Swapping residues in an antibody against IF-3

The target is translation initiation factor IF-3 from Actinomycetota, and the binder is an antibody Fv. All structures and outcomes here are model predictions, not laboratory results.

Target sequence: MNDRIRAREVRLIGPEGEQIGIKPLPEALLMAREQGLDLVEVAAKSNPPVCRVMDYGKYKYEAAQRDKESRKKATHVTVKEMKYRPKIGIGDFNTKTSKVEAFLLDGNKVKVTIMFRGREMQHPELGRNILERVAEAVVHAGAVEVYPKQDGRNMIMVLGPDKKAQAAWRAEQEAAAEAAAAVEAAEAEAAKAAEKPVEATPAEATPAEATQD

Starting design: VH: DVQLQESGPSLVKPSQTLSLTCSVTGDSIRRQFWSWIRKFPGNRLEYMGYVYNSEYTLYNPSLKSRISITRDTSKNQYYLDLNSVTTEDTATYYCANRNSHYWGQGTLVTVSA VL: DIVLTQSPATLSVTPGNSVSLSCRASQSVDEDVHWYQQKSHESPRLLIKYANQRESGIPSRFRGRGRGTRFRLSINSVETEDFGMYFCQQDYGTLLTFGGGTKLEIK

Predicted complex (target, then binder):
Amino acid sequence: MNDRIRAREVRLIGPEGEQIGIKPLPEALLMAREQGLDLVEVAAKSNPPVCRVMDYGKYKYEAAQRDKESRKKATHVTVKEMKYRPKIGIGDFNTKTSKVEAFLLDGNKVKVTIMFRGREMQHPELGRNILERVAEAVVHAGAVEVYPKQDGRNMIMVLGPDKKAQAAWRAEQEAAAEAAAAVEAAEAEAAKAAEKPVEATPAEATPAEATQD
Amino acid sequence: DVQLQESGPSLVKPSQTLSLTCSVTGDSIRRQFWSWIRKFPGNRLEYMGYVYNSEYTLYNPSLKSRISITRDTSKNQYYLDLNSVTTEDTATYYCANRNSHYWGQGTLVTVSA
Amino acid sequence: DIVLTQSPATLSVTPGNSVSLSCRASQSVDEDVHWYQQKSHESPRLLIKYANQRESGIPSRFRGRGRGTRFRLSINSVETEDFGMYFCQQDYGTLLTFGGGTKLEIK
């Protein structure tokens, strides 16, 4: 780029792709400078090297954006699995469901599996209820792609990540945090104002046993 | 904010079909389970059923031969159809999501000759 | 069907006093009981989920407890805005069911 180019002549390409021709390096640099642009080697192994006049900052930004988009398209969605029992307690449910949420926020699909044993298979509704609760609990992170279906001794649901829902949820959480901070600030100001009228004598308050009765 | 609004007739004759619409704003209906709940005179609540899509619904067994809950994702609406109504179906009808976090305001439907 | 029985049917209380509402299930529903408030001419409002988890924005004077077949909703220092109907609901079984309700009214 610019002063780092080490050739006496270059094949010069204009900012709009026009073929300008073979030019001495000083002349090519001057042409780029006069337009407020950079001189960039696009084919350094050529003889003479091929150089183009361009906004290198814009080019680099656009190249980074194309590479970012290409990596997104090339990334395979990973399917994680989370297993539940039909008689899961609320504590374990919350723990496992938080992991499902985390997988969805990371861009993974989640296969949610209810494992039935023995007589539990006579009560498929218990498994379906759990899967529906999981879907509802993570509605801000994902959506049902495959609704609950029995598959042998298992009942299976698939959740997919939902980036639009995630963005909306983050915005709502930020707004709620700002509102809570405003309330705390208002309460602190009210407490400060109440401190200034200090003529109250709280040490003369009625003993607690009088209110206990 | 997700908002639900019931609409439909306030008076239905016995033996007719009661048809109600729930209009949802603030989110897409395709991502949740959507339900109908009714409150009888005397304050008894009955869960009628829910829909996810045409292949995934659950209906109260006491209503199963008469009830249909459907949706139209292009209008962001879902519907209740209750066939062969009697005076016992007089109630305030609510739309709500399945976990009952969001409720509509309710619509009173009277079944009377 | 899982039957939820609420008692009492009506509870009269002076504002500032505390009350406790009962919900009994016909079979174990583990922790899968939820509590709703409905004031006159309003929609039901979820207060407590999974027996004891208070919803966002619900005052701390509302507290739930219970497991299995017996559940309670407590309201410490009842305020005038608290009068209305209270329902418990279970979603443990296939069919979601509600209790018959308790009317909380001013004494």
């Amino acid at each position: 780029m610019n002063d780092r180019i080490r050739a006496r002549e270059v094949r010069l390409i204009g900012p709009e792709g026009e073929q300008i021709g073979i030019k001495p390096l000083p002349e090519a640099l001057l042409m780029a400078r006069e337009q407020g642009l950079d001189l960039v080697e696009v084919a350094a192994k050529s003889n003479p090297p091929v150089c183009r006049v361009m906004d290198y900052g814009k080019y680099k930004y656009e190249a980074a954006q194309r590479d970012k988009e290409s990596r997104k398209k090339a990334t395979h969605v990973t399917v994680k699995e989370m297993k539940y029992r039909p008689k899961i307690g609320i504590g374990d449910f919350n723990t496992k469901t938080s992991k499902v949420e985390a997988f969805l926020l990371d861009g993974n699909k989640v296969k949610v599996t209810i494992m039935f044993r023995g007589r539990e298979m006579q009560h498929p509704e218990l498994g379906r209820n759990i899967l529906e609760r999981v879907a509802e609990a993570v509605v801000h992170a994902g959506a049902v792609e495959v609704y609950p279906k029995q598959d042998g001794r298992n009942m299976i649901m698939v959740l997919g990540p939902d980036k639009k829902a995630q963005a909306a949820w983050r915005a709502e959480q930020e707004a709620a945090a700002e509102a809570a901070a405003a309330v705390e600030a208002a309460e602190a100001e009210a407490a400060k104002a109440a401190e200034k009228p200090v003529e109250a004598t709280p040490a003369e308050a009625t003993p607690a046993e009088a209110t206990q009765d | 904010d997700v908002q639900l609004q019931e609409s439909g007739p306030s008076l239905v004759k016995p033996s007719q079909t009661l048809s109600l619409t729930c209009s949802v704003t603030g989110d897409s209906i395709r991502r949740q389970f959507w339900s109908w709940i009714r409150k009888f005179p005397g304050n008894r609540l009955e869960y009628m059923g829910y829909v996810y899509n045409s292949e995934y619904t659950l209906y109260n067994p006491s209503l199963k031969s008469r009830i249909s809950i459907t949706r139209d994702t292009s209008k962001n609406q879902y519907y209740l159809d209750l066939n062969s109504v009697t005076t016992e179906d007089t109630a305030t009808y609510y739309c709500a999501n399945r976990n009952s976090h969001y409720w509509g305001q309710g619509t009173l439907v009277t079944v009377s000759a | 069907d899982i039957v939820l029985t609420q008692s009492p049917a009506t509870l009269s209380v002076t504002p500032g006093n505390s009350v406790s509402l009962s919900c009994r299930a016909s079979q174990s529903v583990d922790e899968d009981v939820h509590w709703y408030q409905q004031k006159s001419h309003e929609s039901p409002r979820l207060l407590i989920k999974y027996a004891n988890q208070r919803e966002s924005g619900i005052p701390s004077r509302f507290r739930g407890r219970g497991r299995g077949t017996r559940f309670r909703l407590s309201i410490n220092s009842v305020e005038t805005e608290d009068f209305g109907m209270y329902f418990c609901q279970q979603d443990y079984g296939t069919l979601l069911t509600f209790g018959g309700g308790t009317k909380l009214e001013i004494k």

The prefixes H: and L: mark the binder's heavy and light chains, and target residues have no prefix. Numbering runs sequentially along each chain, without an antibody scheme.

The starting design straddles the target helix that carries E125, N129, E132, R133 and E136. H:R98 forms salt bridges with E132 and E136, while L:D32 and L:D91 pair with R133. On one side, CDR-H2 reaches V144, Y147 and P148, and CDR-H1 meets V139 and D162. On the other, L:E31 and L:Y50 rest against I90. This design is the current lead as the rounds begin.

Round 1. Problem: In CDR-L3, L:D91 forms a salt bridge with R133 and backbone hydrogen bonds with N129 and R133. Is L:D91T predicted to strengthen the hold on the target? Solution: Yes, predicted binding strengthens, and the swap is carried forward. Threonine keeps only the bond to N129, and L:D32 also loses its salt bridge with R133. Meanwhile L:Y50 gains a hydrogen bond to R133, L:Q53 meets I90 and H:R31 meets A165. A neutral residue may settle better here, near the target's acidic E132 and E136.

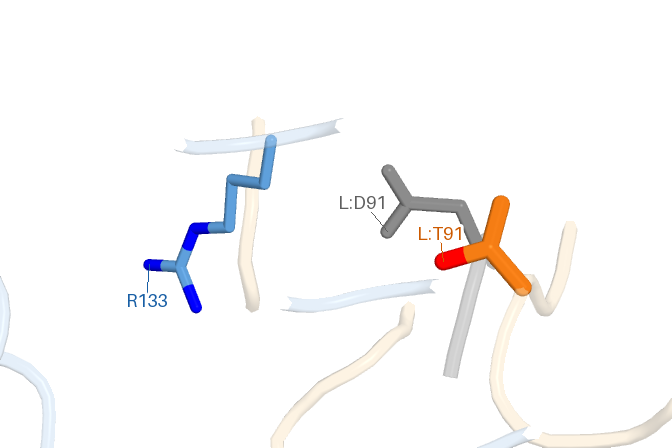
L:D91T beside R133, with the old side chain gray, the new one orange and target residues blue. These views use one predicted model apiece and draw its polar contacts as dashes; a bond that most other predictions lack is treated as absent in the text.

Round 2. Problem: H:Y52 in CDR-H2 lies against V144 and hydrogen-bonds to its backbone, while L:Q53 in CDR-L2 touches I90. Should we expect H:Y52E with L:Q53M to leave binding intact, or change it? Solution: Expect a change, much for the worse. The model cannot place the variant reliably, so the current lead stays. Trading an aromatic ring for a charge beside a valine is a plausible cause, but the swaps are not separated.

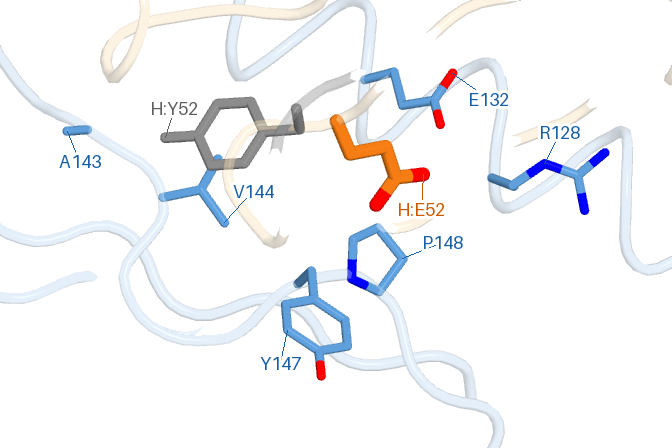
H:Y52E overlaid on the earlier pose, near A143, V144 and Y147.

Round 3. Problem: H:N53 in CDR-H2 grazes Y147, and H:R98 in CDR-H3 lies against E132 and E136, forming salt bridges. Categorise H:N53D with H:R98K: is the pair predicted to enhance affinity, reduce it or be neutral? Solution: Affinity-enhancing in the model, and both swaps join the current lead. The aspartate nestles against Y147 and hydrogen-bonds to it, while lysine preserves the salt bridges. H:Y52 also reaches Y147. A carboxylate is a good partner for a tyrosine hydroxyl, which may explain the gain, though neither swap is tested alone.

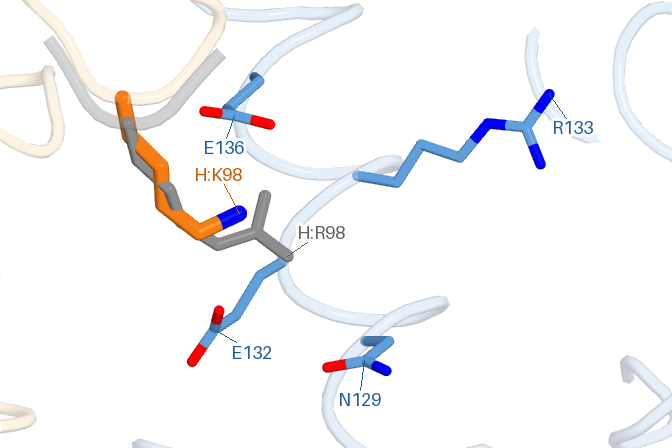
H:R98K with N129, E132, R133 and E136.

Round 4. Problem: H:I29 in CDR-H1 has no lasting contact, H:Y50 in CDR-H2 touches and hydrogen-bonds to E132, H:K98 pairs with E132 and E136, and L:T94 in CDR-L3 brushes E125. Label the variant with H:I29N, H:Y50H, H:K98R and L:T94L as a predicted gain, loss or neutral for binding. Solution: A predicted gain, and it becomes the current lead. Histidine keeps the bond to E132, and the restored arginine adds hydrogen bonds with N129 and E136. Leucine fits against E125, R128 and N129, while the asparagine only skims K164. The pose shifts, bringing H:R30 onto V139 and H140. Fuller coverage of the helix probably helps, but no single swap can take the credit.

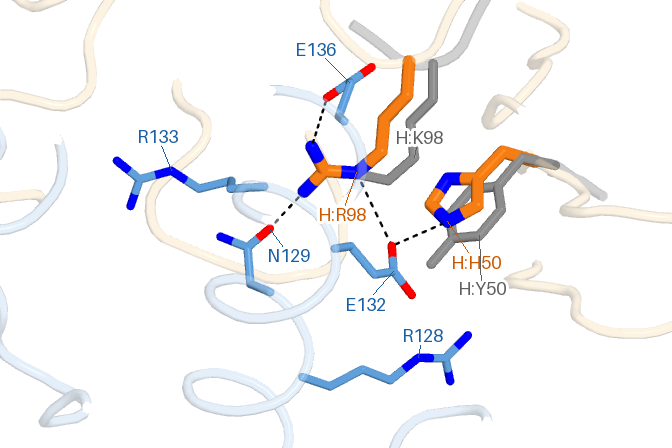
H:K98R and H:Y50H with R128, N129, E132, R133 and E136.

Round 5. Problem: H:L58 rests on R128, and H:N97 grazes E136. L:Y50 covers I90 and hydrogen-bonds to R133, while L:Y92 touches L126 and bonds through its backbone to N129. In the model, do H:L58F, H:N97M, L:Y50Q and L:Y92R together improve binding, or are they a liability? Solution: Neither; predicted binding is about the same, and the current lead stays. The heavy-chain replacements make little or no contact, and glutamine keeps I90 but loses R133. L:R92 retains the N129 bond and reaches the backbone of I88, but puts its positive charge near R133. Gains and losses may cancel.

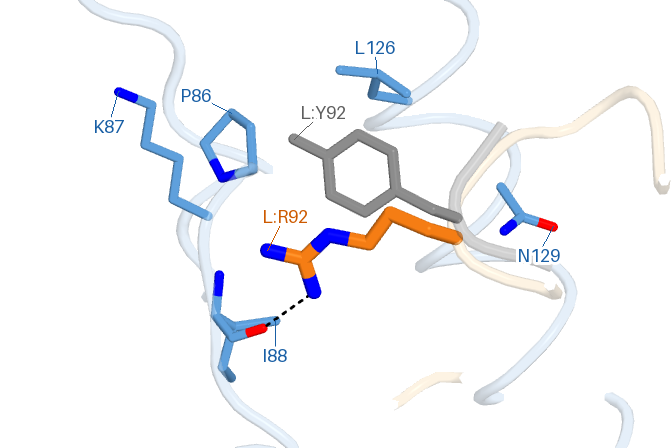
L:Y92R among K87, I88, L126 and N129.

Round 6. Problem: H:Y52 sits against V144 and Y147 and hydrogen-bonds to the V144 backbone. Is H:Y52W predicted to tighten the binder's grip? Solution: No, predicted binding gets weaker, and the swap is dropped. Tryptophan touches the same residues but loses the hydrogen bond. H:R30 also leaves V139, H140 and its salt-bridge partner E172, although H:R31 pairs with D162. The site seems to suit tyrosine's size and hydroxyl, so aromatic character alone is not enough.

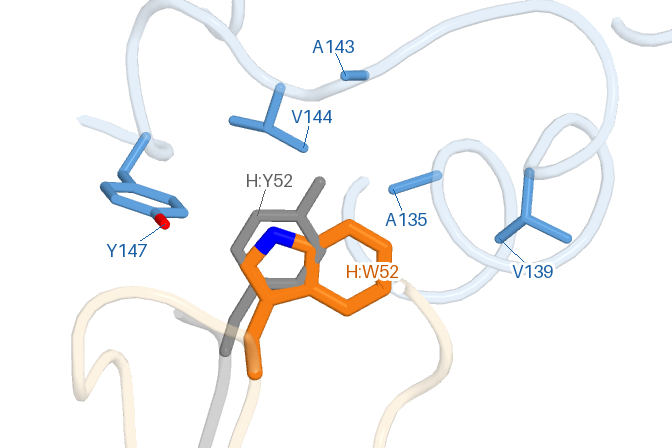
H:Y52W near V139, A143, V144 and Y147.

Round 7. Problem: L:T91 makes a backbone hydrogen bond with N129, and L:L94 lies along E125, R128 and N129. Should we expect binding to stay intact or change with L:T91E and L:L94R? Solution: Expect it to change, sharply for the worse. No dependable pose emerges, and neither swap is kept. Glutamate returns the negative charge removed in round 1, and arginine brings a positive charge toward R128. Either could be responsible.

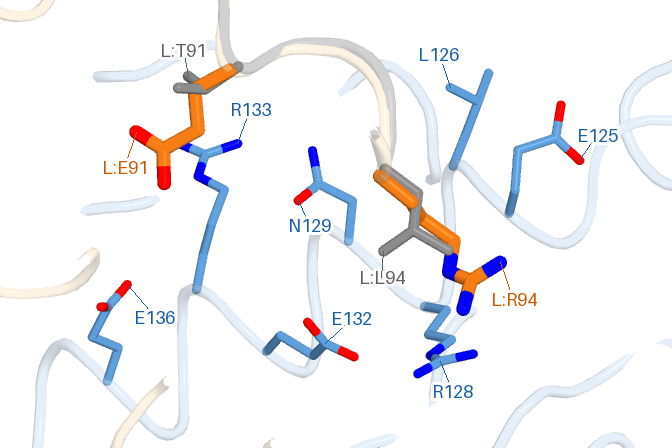
L:L94R and L:T91E overlaid on the earlier pose, near E125, R128, N129 and R133.

Round 8. Problem: H:T57 in CDR-H2 hydrogen-bonds to R128 through its backbone. Categorise the predicted effect of H:T57Y as affinity-enhancing, affinity-reducing or affinity-neutral. Solution: Affinity-neutral in the model, so the current lead stays. The backbone bond survives, and the ring adds no contact, which probably explains the tolerance. Elsewhere, H:D53 gains packing against Y147 and H:R31 loses a hydrogen bond to V144.

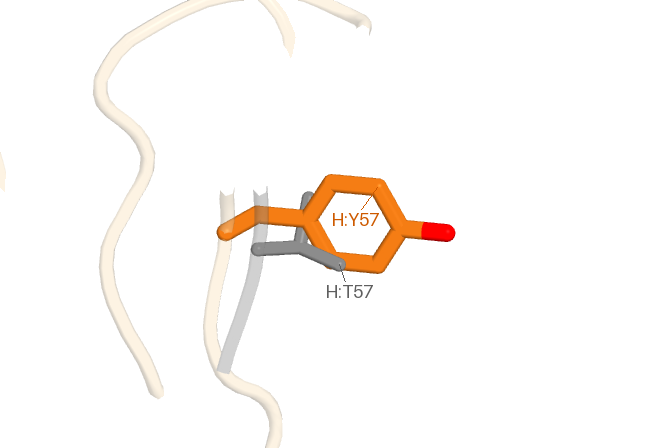
H:T57Y, with no target residue near enough to draw.

Round 9. Problem: H:D27 in CDR-H1 sits near the like-charged E172, and L:Y92 contacts L126 and bonds through its backbone to N129. Is the variant with H:D27Q and L:Y92Q a predicted gain, loss or neutral for binding? Solution: Neutral, by prediction, and it is not adopted. H:Q27 removes the like-charge pairing and hardly meets E172. L:Q92 trades L126 for a hydrogen bond to K87 and keeps the bond to N129. As in round 5, the ring at L:92 looks dispensable, perhaps because the backbone does the main work.

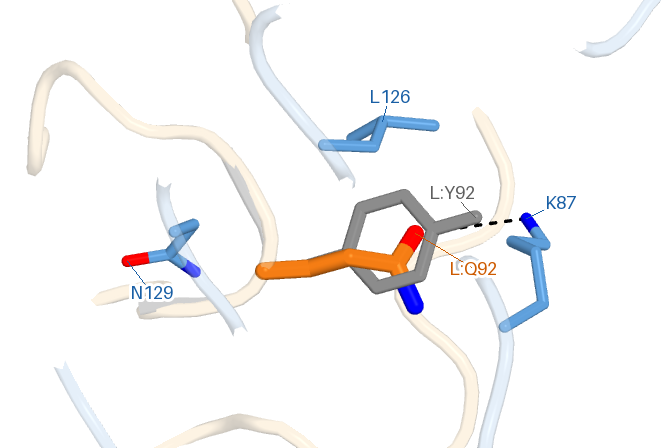
L:Y92Q with K87, L126 and N129.

Round 10. Problem: H:Q32 in CDR-H1 lightly touches E136 and V139. H:R98 forms salt bridges with E132 and E136 and a hydrogen bond with N129. Is H:Q32S with H:R98H predicted to improve binding, or to be a liability? Solution: A severe predicted liability, with no trustworthy pose, so both swaps are discarded. Histidine is shorter than arginine or lysine and mostly uncharged, so it probably cannot hold the glutamates. The serine may contribute too.

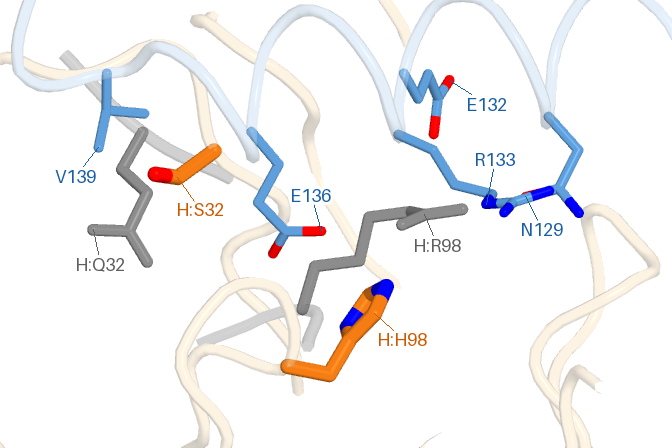
H:R98H and H:Q32S overlaid on the earlier pose, near E132, E136 and V139.

Round 11. Problem: H:R31 in CDR-H1 leans on A143 and hydrogen-bonds to the V144 backbone. Does H:R31Y strengthen the modelled hold on the target? Solution: No, predicted binding gets far weaker, and the current lead stays. Tyrosine finds no stable contact, the pose shifts, and H:R30 loses V139, H140 and E172. The V144 bond disappears at little cost in round 8, so arginine's flexible shape or charge may matter more than that bond.

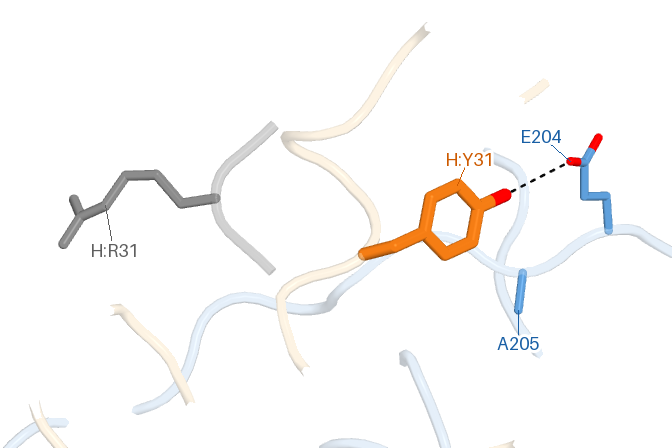
H:R31Y near E204 and A205, with the old binder overlaid on the new pose.

Round 12. Problem: H:N29 skims K164, H:R31 and H:Y52 hold the strand at A143 and V144, and H:F33 in CDR-H1 rests on E132. Should we expect H:N29L, H:R31N, H:F33S and H:Y52S to preserve binding, or change it? Solution: Expect a large change for the worse. The model settles on no convincing pose, and the set is dropped. Shrinking the large side chains probably leaves gaps against the strand and helix, though the blame cannot be divided.

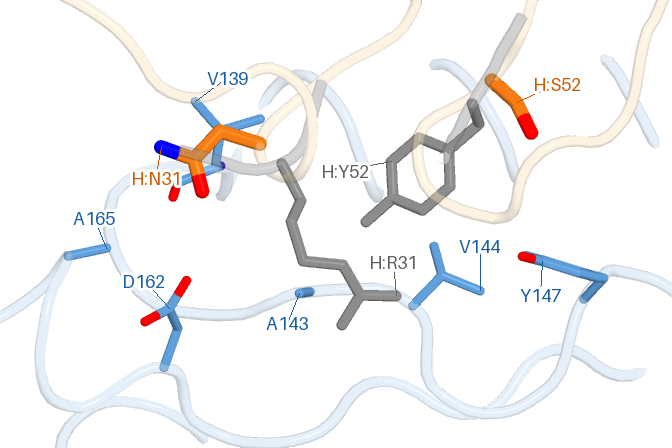
H:R31N and H:Y52S overlaid on the earlier pose, near A143, V144 and Y147.

Round 13. Problem: H:R30 lies over V139 and H140 and pairs with E172, H:R31 and H:Y52 bond to V144, and L:D32 in CDR-L1 brushes R133. Does the model class H:R30L, H:R31L, H:Y52T and L:D32I together as affinity-enhancing, affinity-reducing or affinity-neutral? Solution: Strongly affinity-reducing in the model, which gives no reliable pose; the current lead stays. Leucine side chains can form neither salt bridges nor hydrogen bonds, and threonine lacks tyrosine's reach. These losses may well compound.

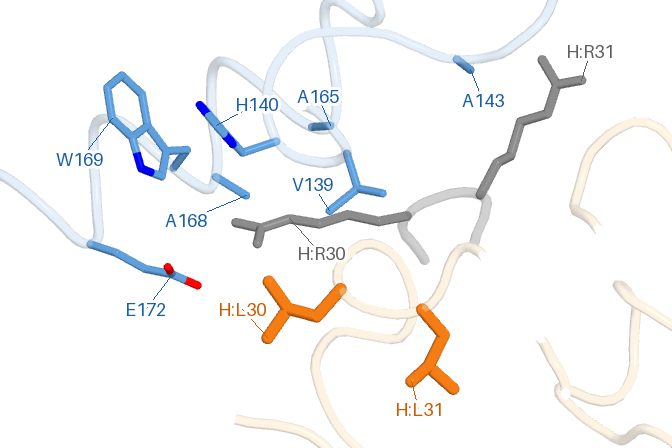
H:R30L and H:R31L overlaid on the earlier pose, near V139, H140, A143 and E172.

Round 14. Problem: The ring of H:F33 sits against E132. Label H:F33R as a predicted gain, loss or neutral for binding. Solution: A large predicted loss, and the swap is not kept. The new arginine does form salt bridges with E132 and E136 and a hydrogen bond with N129. However, H:R31 and H:Y52 lose their bonds to V144, and H:R30 leaves H140. H:R98 already serves those glutamates in the current lead, so another arginine may crowd the site and pull neighbouring loops out of position.

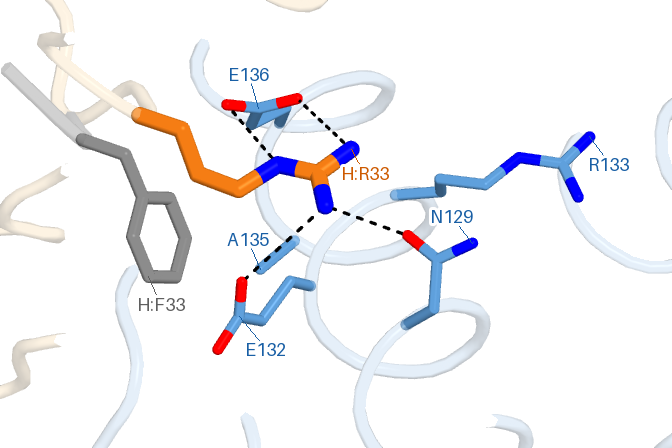
H:F33R with N129, E132, R133 and E136.

Round 15. Problem: H:R31 contacts A143 and V144, and H:D53 hydrogen-bonds to Y147. Would H:R31M with H:D53L improve predicted binding, or be a liability? Solution: It is a major predicted liability, and the current lead stays. The model cannot position this variant with confidence. Both replacements are nonpolar, so they probably forfeit the charged and polar interactions along this edge, in unknown shares.

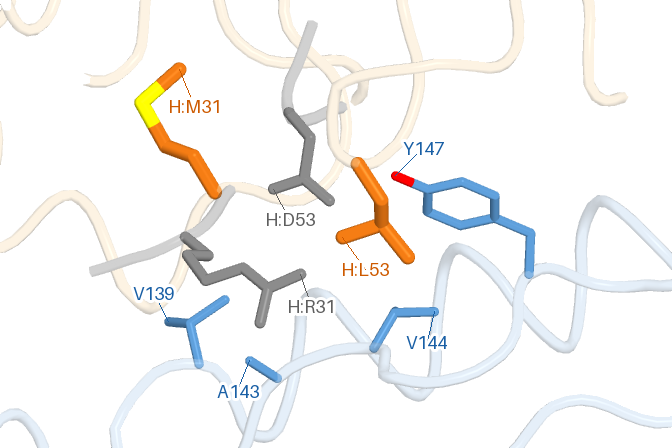
H:D53L and H:R31M overlaid on the earlier pose, near A143, V144 and Y147.

Round 16. Problem: H:D27 lies close to E172, and both are negative. Is H:D27E predicted to strengthen binding? Solution: No, predicted binding stays roughly where it was, and the swap is not adopted. The longer glutamate touches E172, with the like charges still close. Together with round 9, this suggests a peripheral position where charge matters little.

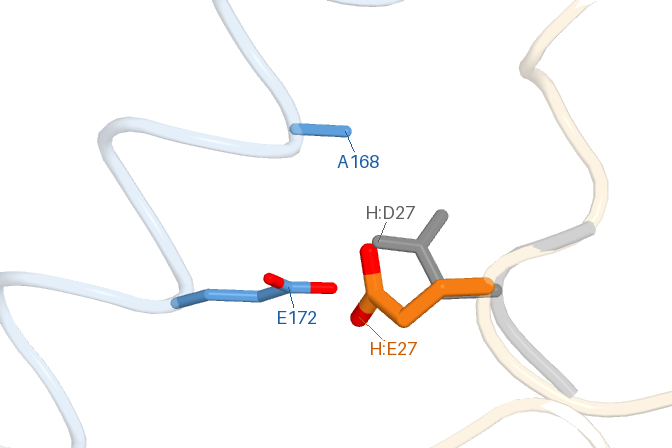
H:D27E beside A168 and E172.

Round 17. Problem: H:R30 and H:R31 span V139, H140, A143, V144 and E172. H:Y56 in CDR-H2 lies against R128, Y147 and P148 and hydrogen-bonds to R128, while H:R98 holds E132 and E136. Should we expect H:R30W, H:R31F, H:Y56K and H:R98K to leave binding intact, or change it? Solution: Expect it to become much worse. No credible pose appears, and the set is dropped. Lysine at H:98 is tolerated in round 3, so suspicion falls more on the bulky rings in CDR-H1 and the new positive charge beside R128.

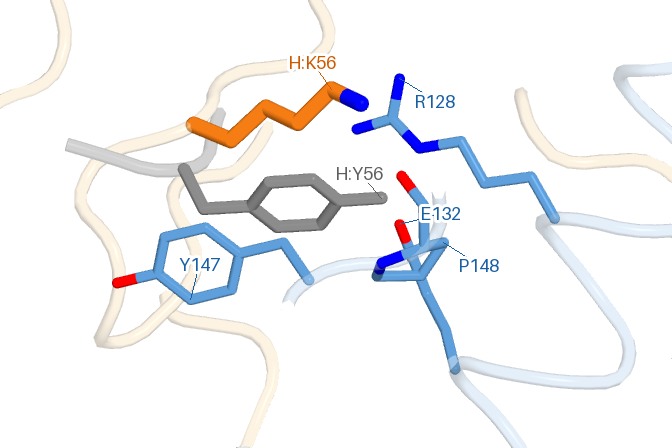
H:Y56K overlaid on the earlier pose, with R128, E132, Y147 and P148.

The best design overall is the one from round 4. It differs from the start by H:I29N, H:Y50H, H:N53D, L:D91T and L:T94L, with H:98 back to arginine. Its predicted binding is far better than the starting design's, and its modelled interface is confident.

Final design: VH: DVQLQESGPSLVKPSQTLSLTCSVTGDSNRRQFWSWIRKFPGNRLEYMGHVYDSEYTLYNPSLKSRISITRDTSKNQYYLDLNSVTTEDTATYYCANRNSHYWGQGTLVTVSA VL: DIVLTQSPATLSVTPGNSVSLSCRASQSVDEDVHWYQQKSHESPRLLIKYANQRESGIPSRFRGRGRGTRFRLSINSVETEDFGMYFCQQTYGLLLTFGGGTKLEIK

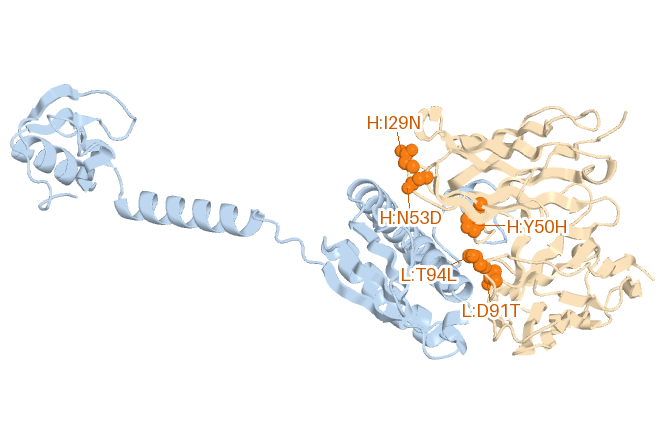
The whole final complex, with the target pale blue, the binder pale orange and side chains that differ from the start as orange spheres.

What does this target want from a binder? At the central helix, the predictions favor a long, positive side chain at H:98 for E132 and E136, with phenylalanine beside it at H:33. Along the neighbouring strand and loops, they favor arginine at H:31 and tyrosine at H:52. In the light chain, they prefer neutral threonine to aspartate at L:91, with the CDR-L3 backbone bonding to N129.

The best design also has H:R30 reaching E172, H:H50 bonding to E132, H:D53 bonding to Y147, and H:Y56 and L:L94 against R128, though none of these is tested alone. H:27, H:57 and L:92 tolerate the replacements tried.

The predictions argue against replacing H:R31 or H:Y52 and against adding an arginine at H:33. Less certainly, because those swaps come in groups, they discourage losing the charge at H:98, putting an acid at L:91 or placing positive side chains near R128.